# A nanobody against a hydrogenase maturation protease

The starting design is a nanobody modelled against a hydrogenase maturation protease from Alphaproteobacteria. All structures here are computed, and every effect on binding is a judgment from a predicted interface, not a measurement.

Target sequence: MVLPPVADLMPLDVVVIGCGNPNRSDDGVGPHLIAQMRENGVPEHTRIFDGGTDGMSVMYSARGATHLIIVDARVPEGSPGTIYEVPGEVLEAPPNNSLNLHDFRWDHALYAGRRIYGDAFPKTTSVLLIEAATLELGLGLSDEVSRAARTVECRIRDLIDTWSEA

Starting nanobody: QVQLQESGGGSVQPGGSLTLSCAASGYTYGIRVMGWFRQAPGKENEGVAAISINTGSTTYADSVKGRFTISRDNAKDTVYLRMNSLKPEDTAIYYCASRRLDERTGKLYDYWGQGTQVTVSS

In silico complex, binder last:
Amino acid sequence: MVLPPVADLMPLDVVVIGCGNPNRSDDGVGPHLIAQMRENGVPEHTRIFDGGTDGMSVMYSARGATHLIIVDARVPEGSPGTIYEVPGEVLEAPPNNSLNLHDFRWDHALYAGRRIYGDAFPKTTSVLLIEAATLELGLGLSDEVSRAARTVECRIRDLIDTWSEA
Amino acid sequence: QVQLQESGGGSVQPGGSLTLSCAASGYTYGIRVMGWFRQAPGKENEGVAAISINTGSTTYADSVKGRFTISRDNAKDTVYLRMNSLKPEDTAIYYCASRRLDERTGKLYDYWGQGTQVTVSS
């Protein structure tokens, strides 16, 4: 008797992780998004986590899921609130050879997490970055980044809906 | 150490219905997914249906969509497969399976039941 691995039949399980430091103004957008999603209602098929600044804790939370979405801030580059969506296959290669995401703090941790956790790590990963207006000490988001967080939540819900229909 | 016990198999005429049950026992902490696989004579194993213990999300093989429903009772660590509109091609040994995640090590463990026969024939 030859049994296929259970992995061949996995129901949707999405993990959304908001990363960043809420004491650094717009660097708090990830945790803000998680709180926003909690208030608006956690989507079906989905677990959400405030990841803070600990990259390996982020990867630990993602174990066992089918899909991973990471939300984080990007350093200011003159267009605050701009949203960058990076598909996970861009982040699968070694960081120094295939990535144009020099400001993405989680690229080494994401790459390492895939290697450490193997089959337990999600096969589909997306990274959504929001360009900060400021990263100075302080609480609260700029208007541009706050609006972007609402747009990113809608995008996340659309992604989950799309994966639910496939 | 997870033990899976199937029940509910049997013989039925085409168009009939059966409900399979799978009860998990032993160290069930960390079970993330439970589901059903089947093997018909001369064919490879195929996945039939699975359900996430944490979220309730389900998935089905195309060949059973609309006819089979998987559900769970977490209080009893039990999953059910309600099979309606059965066809001769559904004849197979049905195996319960579970996947447990060890939170400390990150390792996945798959457990299988012994199987229960479902026969659909005139």

Numbering runs sequentially along each chain, not by an antibody scheme. The target's N-terminal stretch lies across the binder's framework, where F37, N45, Y95 and W112 meet the target's M1, L3, P4 and V6. The binder's V33, A50, S52 and T59 cover the target's L9 to P11. CDR2 reaches on to the target's L12 and H45, while CDR3 touches its V6, A7, R63 and A120.

Each mutant is built on the best design so far, called the template, and compared with it.

## Around the target's N-terminal stretch

The first mutant is D110->E, in CDR3, where the binder's aspartate rests against the target's V6. With this mutation, the binder is expected to bind less tightly. No reliable pose emerges, and the template stays. The charge is unchanged, so the likely trouble is glutamate's extra length.

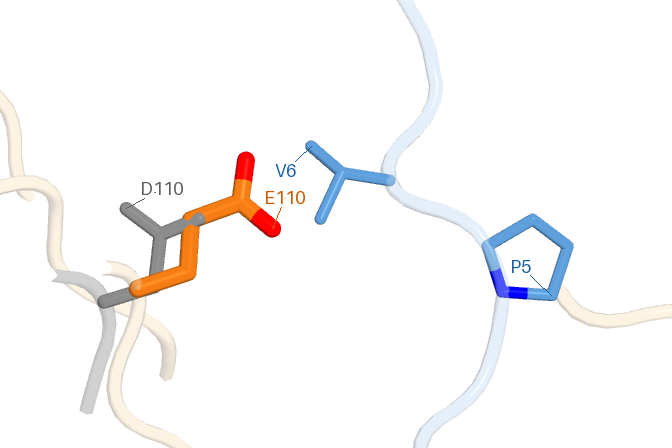
The D110->E site beside the target's P5 and V6, with the old side chain gray, the new one orange and target residues blue. Each close-up shows one of several predicted models, with close polar atoms joined by dashes; only those that persist from model to model count as bonds in the text.

Next comes S52->P/S57->F/R99->L. The binder's S52 touches the target's P11, S57 hydrogen-bonds to H45 and the L12 backbone, and R99 lies against V6 and A7. Predicted binding drops sharply, and the complex has no dependable arrangement. Phenylalanine cannot make serine's side-chain hydrogen bonds, and proline may distort CDR2, but the mutations cannot be judged separately.

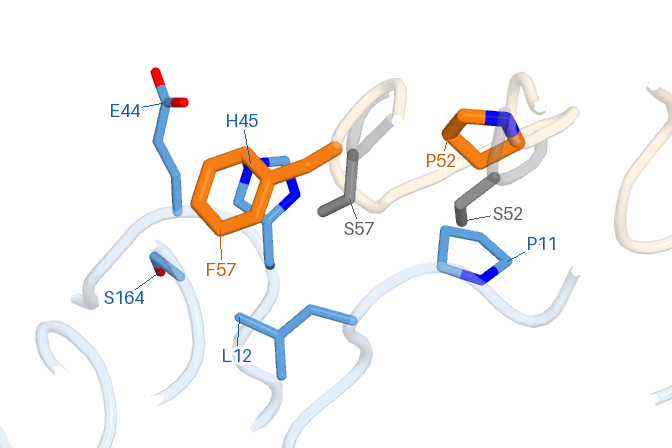
S57->F and S52->P near the target's P11, L12 and H45.

R99->Q/L101->Y/L108->I changes CDR3 alone, where the original residues contact the target's V6 and A7, R63, and A120, respectively. The mutant shows a large predicted loss of affinity, and its placement is uncertain. A bulky ring or an altered branch point could upset the loop's fit, though no single culprit can be named.

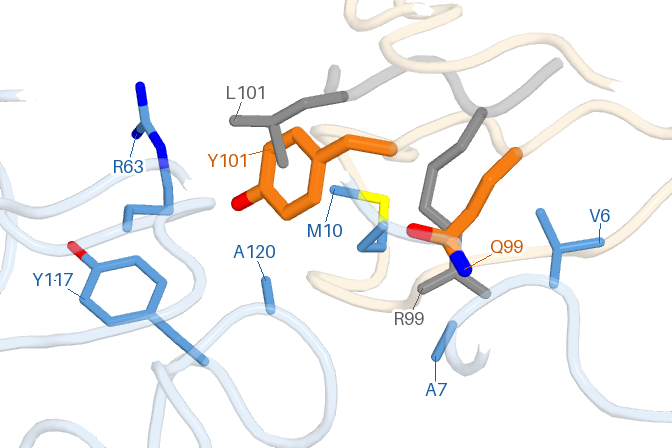
R99->Q and L101->Y with the target's V6, A7, M10, R63 and A120.

## CDR1 and its neighbouring loops

R32->D reverses a charge in CDR1. The binder's arginine hydrogen-bonds to the backbone of the target's R63, but also sits near the positively charged R47. The binder is now expected to bind more tightly, and this mutant becomes the template.

D32 only grazes the target's G64. Meanwhile, the binder's R99 trades its A7 contact for M10 and gains a hydrogen bond to the G64 backbone. Relief of charge repulsion probably contributes, as may this rearrangement.

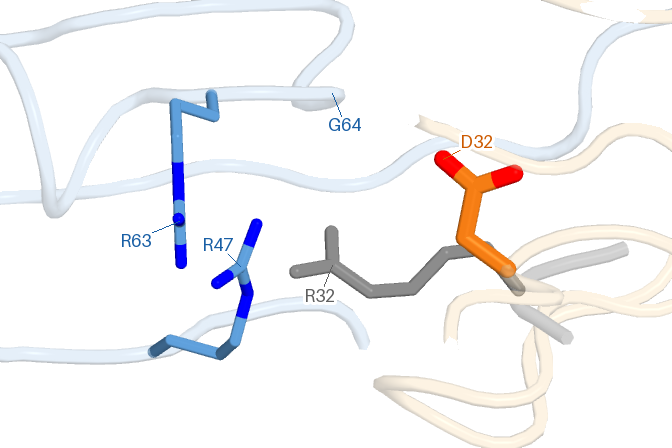
R32->D beside the target's R47, R63 and G64.

G30->N alters a nearby CDR1 glycine that has no lasting contact with the target. Predicted binding improves, so N30 joins D32 in the template. The asparagine makes no lasting contact either, leaving the gain unexplained by the interface. An effect on loop shape is one possibility.

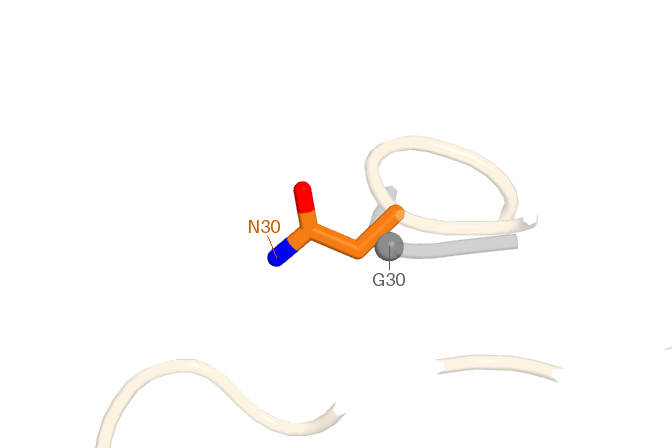
The G30->N site, with no target residue close enough to be drawn.

In S57->G/R99->N/G106->R, the binder's S57 starts out bonded to the target's L12 and H45, R99 contacts V6, M10 and G64, and G106 brushes Y117 and A120. The result is a steep fall in predicted affinity, with no trustworthy pose. Losing the serine hydroxyl, shortening residue 99 or bringing an arginine near the target's R63 could each contribute.

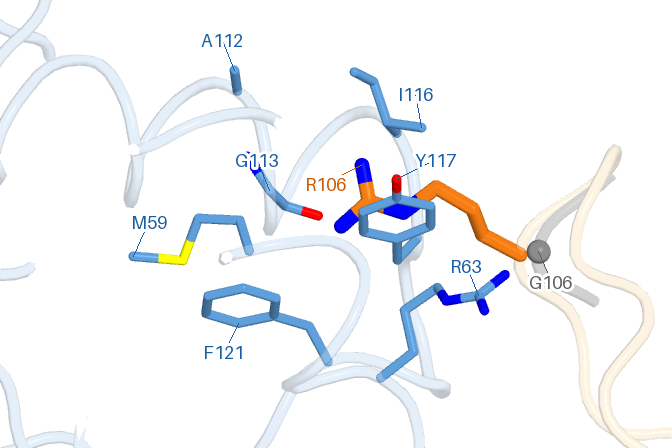
G106->R laid onto the template's pose, near the target's R63, I116 and Y117.

D32->N neutralizes the binder aspartate that skims the target's G64. With this mutation, the binder is expected to bind less tightly, and the template keeps D32.

N32 skims G64 in the same way, but the binder's R99 returns to the target's A7 and loses its M10 contact and G64 hydrogen bond. The negative charge may have been holding R99 in place, or complementing the target's nearby arginines.

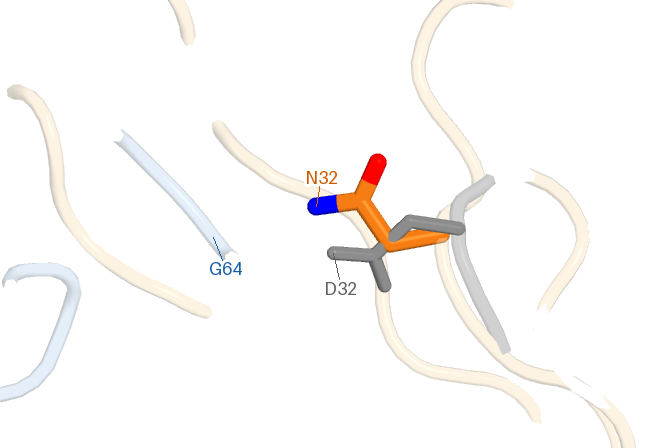
D32->N next to the target's G64.

D32->N/S98->V/R99->Q combines that mutation with two in CDR3. In the template, D32 lightly touches the target's G64, S98 lightly touches V6, and R99 meets V6, M10 and the G64 backbone. Predicted binding improves, and all three mutations enter the template.

N32 now lies against G64 and hydrogen-bonds to its backbone. Q99 keeps the V6 and M10 contacts, V98 remains at the edge of V6, and the binder's N45 gains contact with the target's L3. Since D32->N alone was unfavorable, context matters: perhaps a charge at 32 is no longer useful once R99 is gone. The shares of V98 and Q99 in the gain cannot be separated.

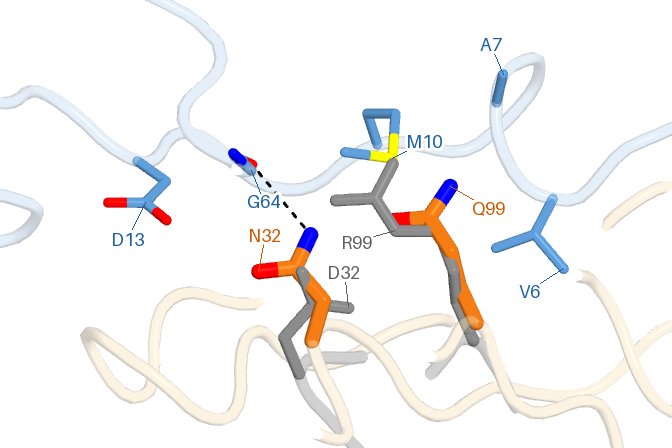
R99->Q and D32->N with the target's V6, M10 and G64.

## CDR2 and CDR3 on either side of the site

T55->S removes a methyl group from CDR2. In the current template, this threonine hydrogen-bonds to the target's L12 backbone and nestles against D13, H45 and T46. The mutant loses predicted affinity and is set aside.

Serine keeps the hydrogen bond but no longer reaches T46. The binder's S57 gains contact with the target's P11, while N54 loses its bond to D13 and Q99 leaves M10. The methyl probably helps seat the loop.

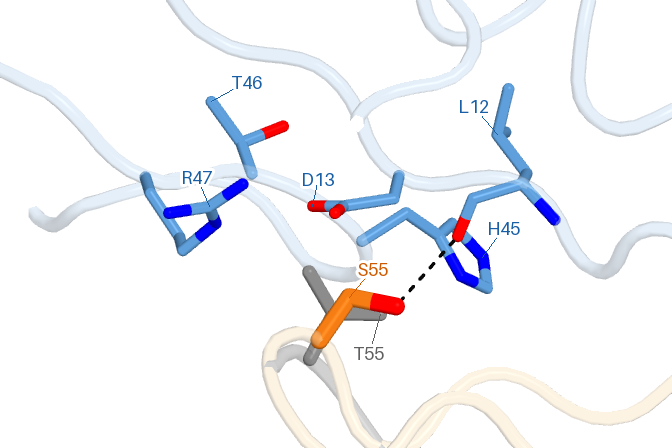
T55->S among the target's L12, D13, H45 and T46.

G106->L adds a side chain where CDR3 just brushes the target's Y117 and A120. The binder is expected to bind about as tightly as before, so the glycine stays. Leucine does settle against Y117, but this peripheral contact may bury too little surface to matter, or be offset by strain in the loop.

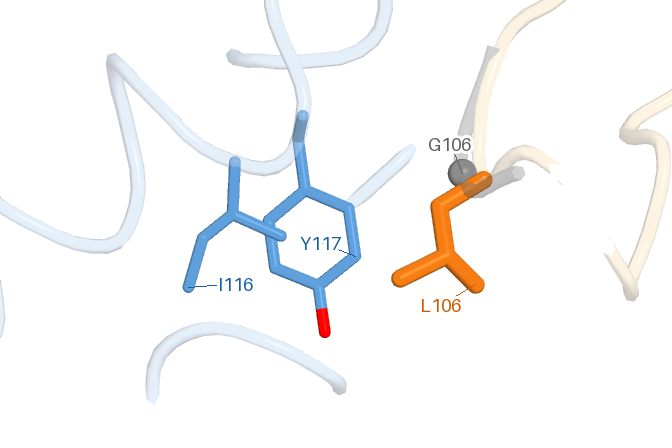
G106->L beside the target's I116 and Y117.

N32->Y/N54->L/L108->T touches all three CDRs. The binder's N32 bonds to the target's G64 backbone, N54 bonds to D13 and leans on R47, and L108 contacts A120. Predicted binding is greatly reduced, and no convincing pose remains. Replacing both amides plausibly costs their hydrogen bonds, though the smaller, more polar residue at 108 could also hurt.

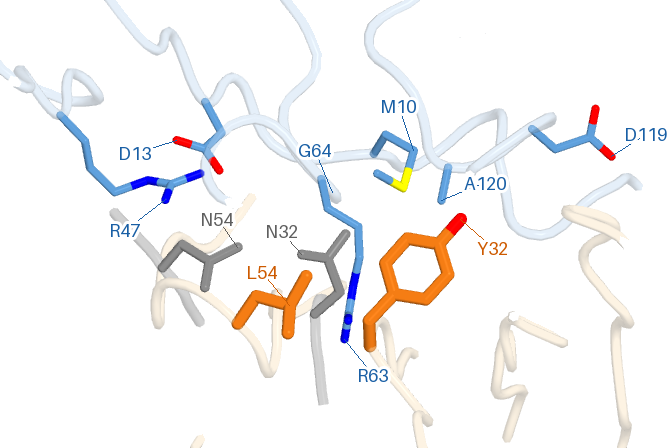
N32->Y and N54->L near the target's D13, R47, R63 and G64.

L101->I reshapes the binder leucine that lies against the target's R63. Predicted affinity is roughly level, and the template is unchanged. Isoleucine keeps the R63 contact, and the binder's L108 picks up the target's D119. However, Q99 loses M10 and E103 loses its salt bridge to R63, so the changes may cancel out.

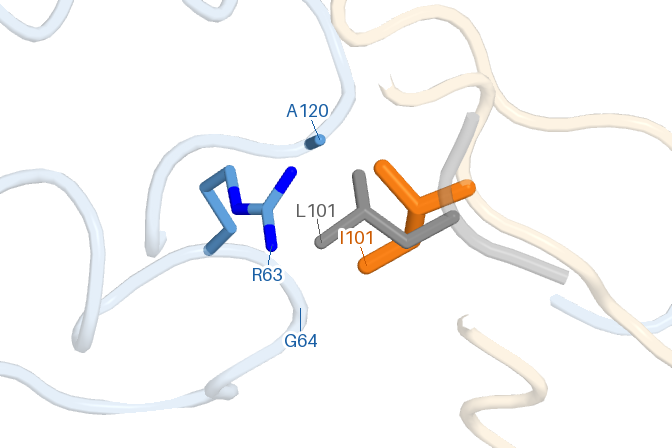
L101->I with the target's R63, G64 and A120.

## CDR2 against the target's P11 to D13

N54->D/S57->Y/G106->K replaces the binder's hydrogen-bond partners for the target's D13 (N54) and L12 and H45 (S57), along with the glycine near Y117. The binder is expected to bind far less tightly, and its position becomes unclear. D54 would put a negative charge beside the target's D13, and tyrosine may be too large for position 57. Neither explanation is tested alone, and the lysine may also matter.

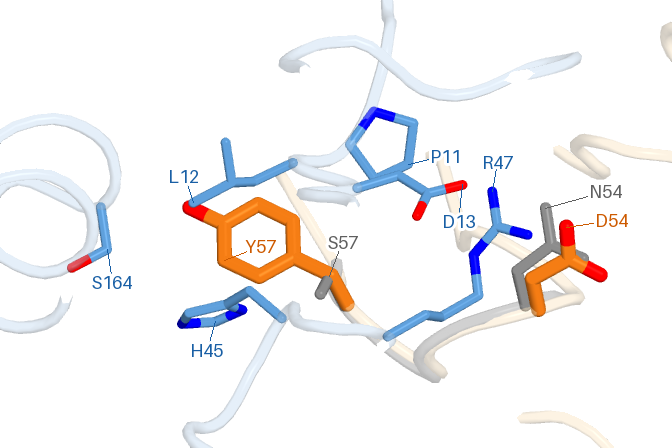
S57->Y and N54->D laid onto the template's pose, near the target's L12, D13, H45 and R47.

S52->F puts an aromatic ring where the binder's serine touches the target's P11. Predicted binding falls heavily, leaving no reliable pose. Aromatic rings often stack well on proline, but here there is probably room only for a small side chain.

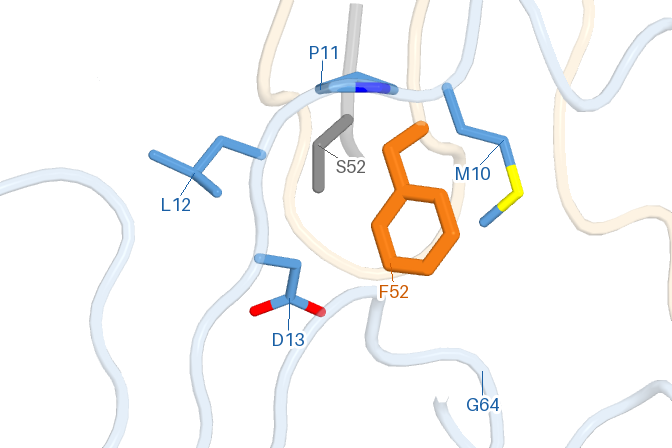
S52->F beside the target's M10, P11 and L12.

T55->R lengthens the binder residue that bonds to the target's L12 backbone and fits against D13, H45 and T46. The mutant suffers a large predicted affinity loss, again without a dependable pose. Arginine might have paired with D13, but it probably crowds the site and repels the target's R47. Together with the serine result, this suggests a niche closely suited to threonine.

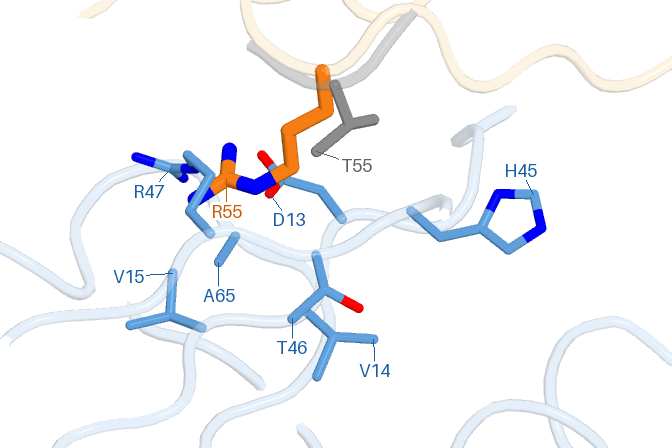
T55->R laid onto the template's pose, among the target's D13, H45, T46 and R47.

## The whole interface

The best design overall carries G30->N/R32->N/S98->V/R99->Q. It is predicted to bind far better than the starting nanobody, and its interface is modelled with confidence.

Final nanobody: QVQLQESGGGSVQPGGSLTLSCAASGYTYNINVMGWFRQAPGKENEGVAAISINTGSTTYADSVKGRFTISRDNAKDTVYLRMNSLKPEDTAIYYCAVQRLDERTGKLYDYWGQGTQVTVSS

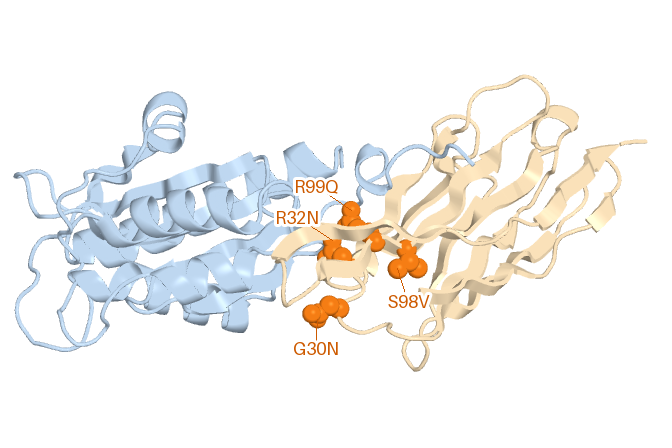
The final complex, with the target pale blue, the binder pale orange and side chains that differ from the start shown as orange spheres.

The predictions favor a largely hydrophobic bed for the target's M1 to P11, supplied by the binder's V33, F37, A50, T59, Y95 and W112, with N45 bonding to the target's V2 backbone. These positions were never varied, so their role is inferred from contacts. Beside the target's V6, aspartate is preferred to glutamate at binder position 110.

In CDR2, the predictions favor small, polar side chains: S52 against the target's P11, N54 bonding to D13, and T55 and S57 bonding to the L12 backbone beside H45. Single mutations support S52 and T55, while the evidence for N54 and S57 comes from combined mutants. Bulky residues here are best avoided.

Near the target's R47, R63 and G64, the predictions disfavor arginine at binder position 32. Aspartate does better alongside R99, and asparagine does best together with V98 and Q99. N30 helps without a steady target contact. In CDR3, leucine or isoleucine at 101 can cover the target's R63, with E103 forming a salt bridge to it in the leucine version, while adding a leucine at 106 brings no predicted benefit.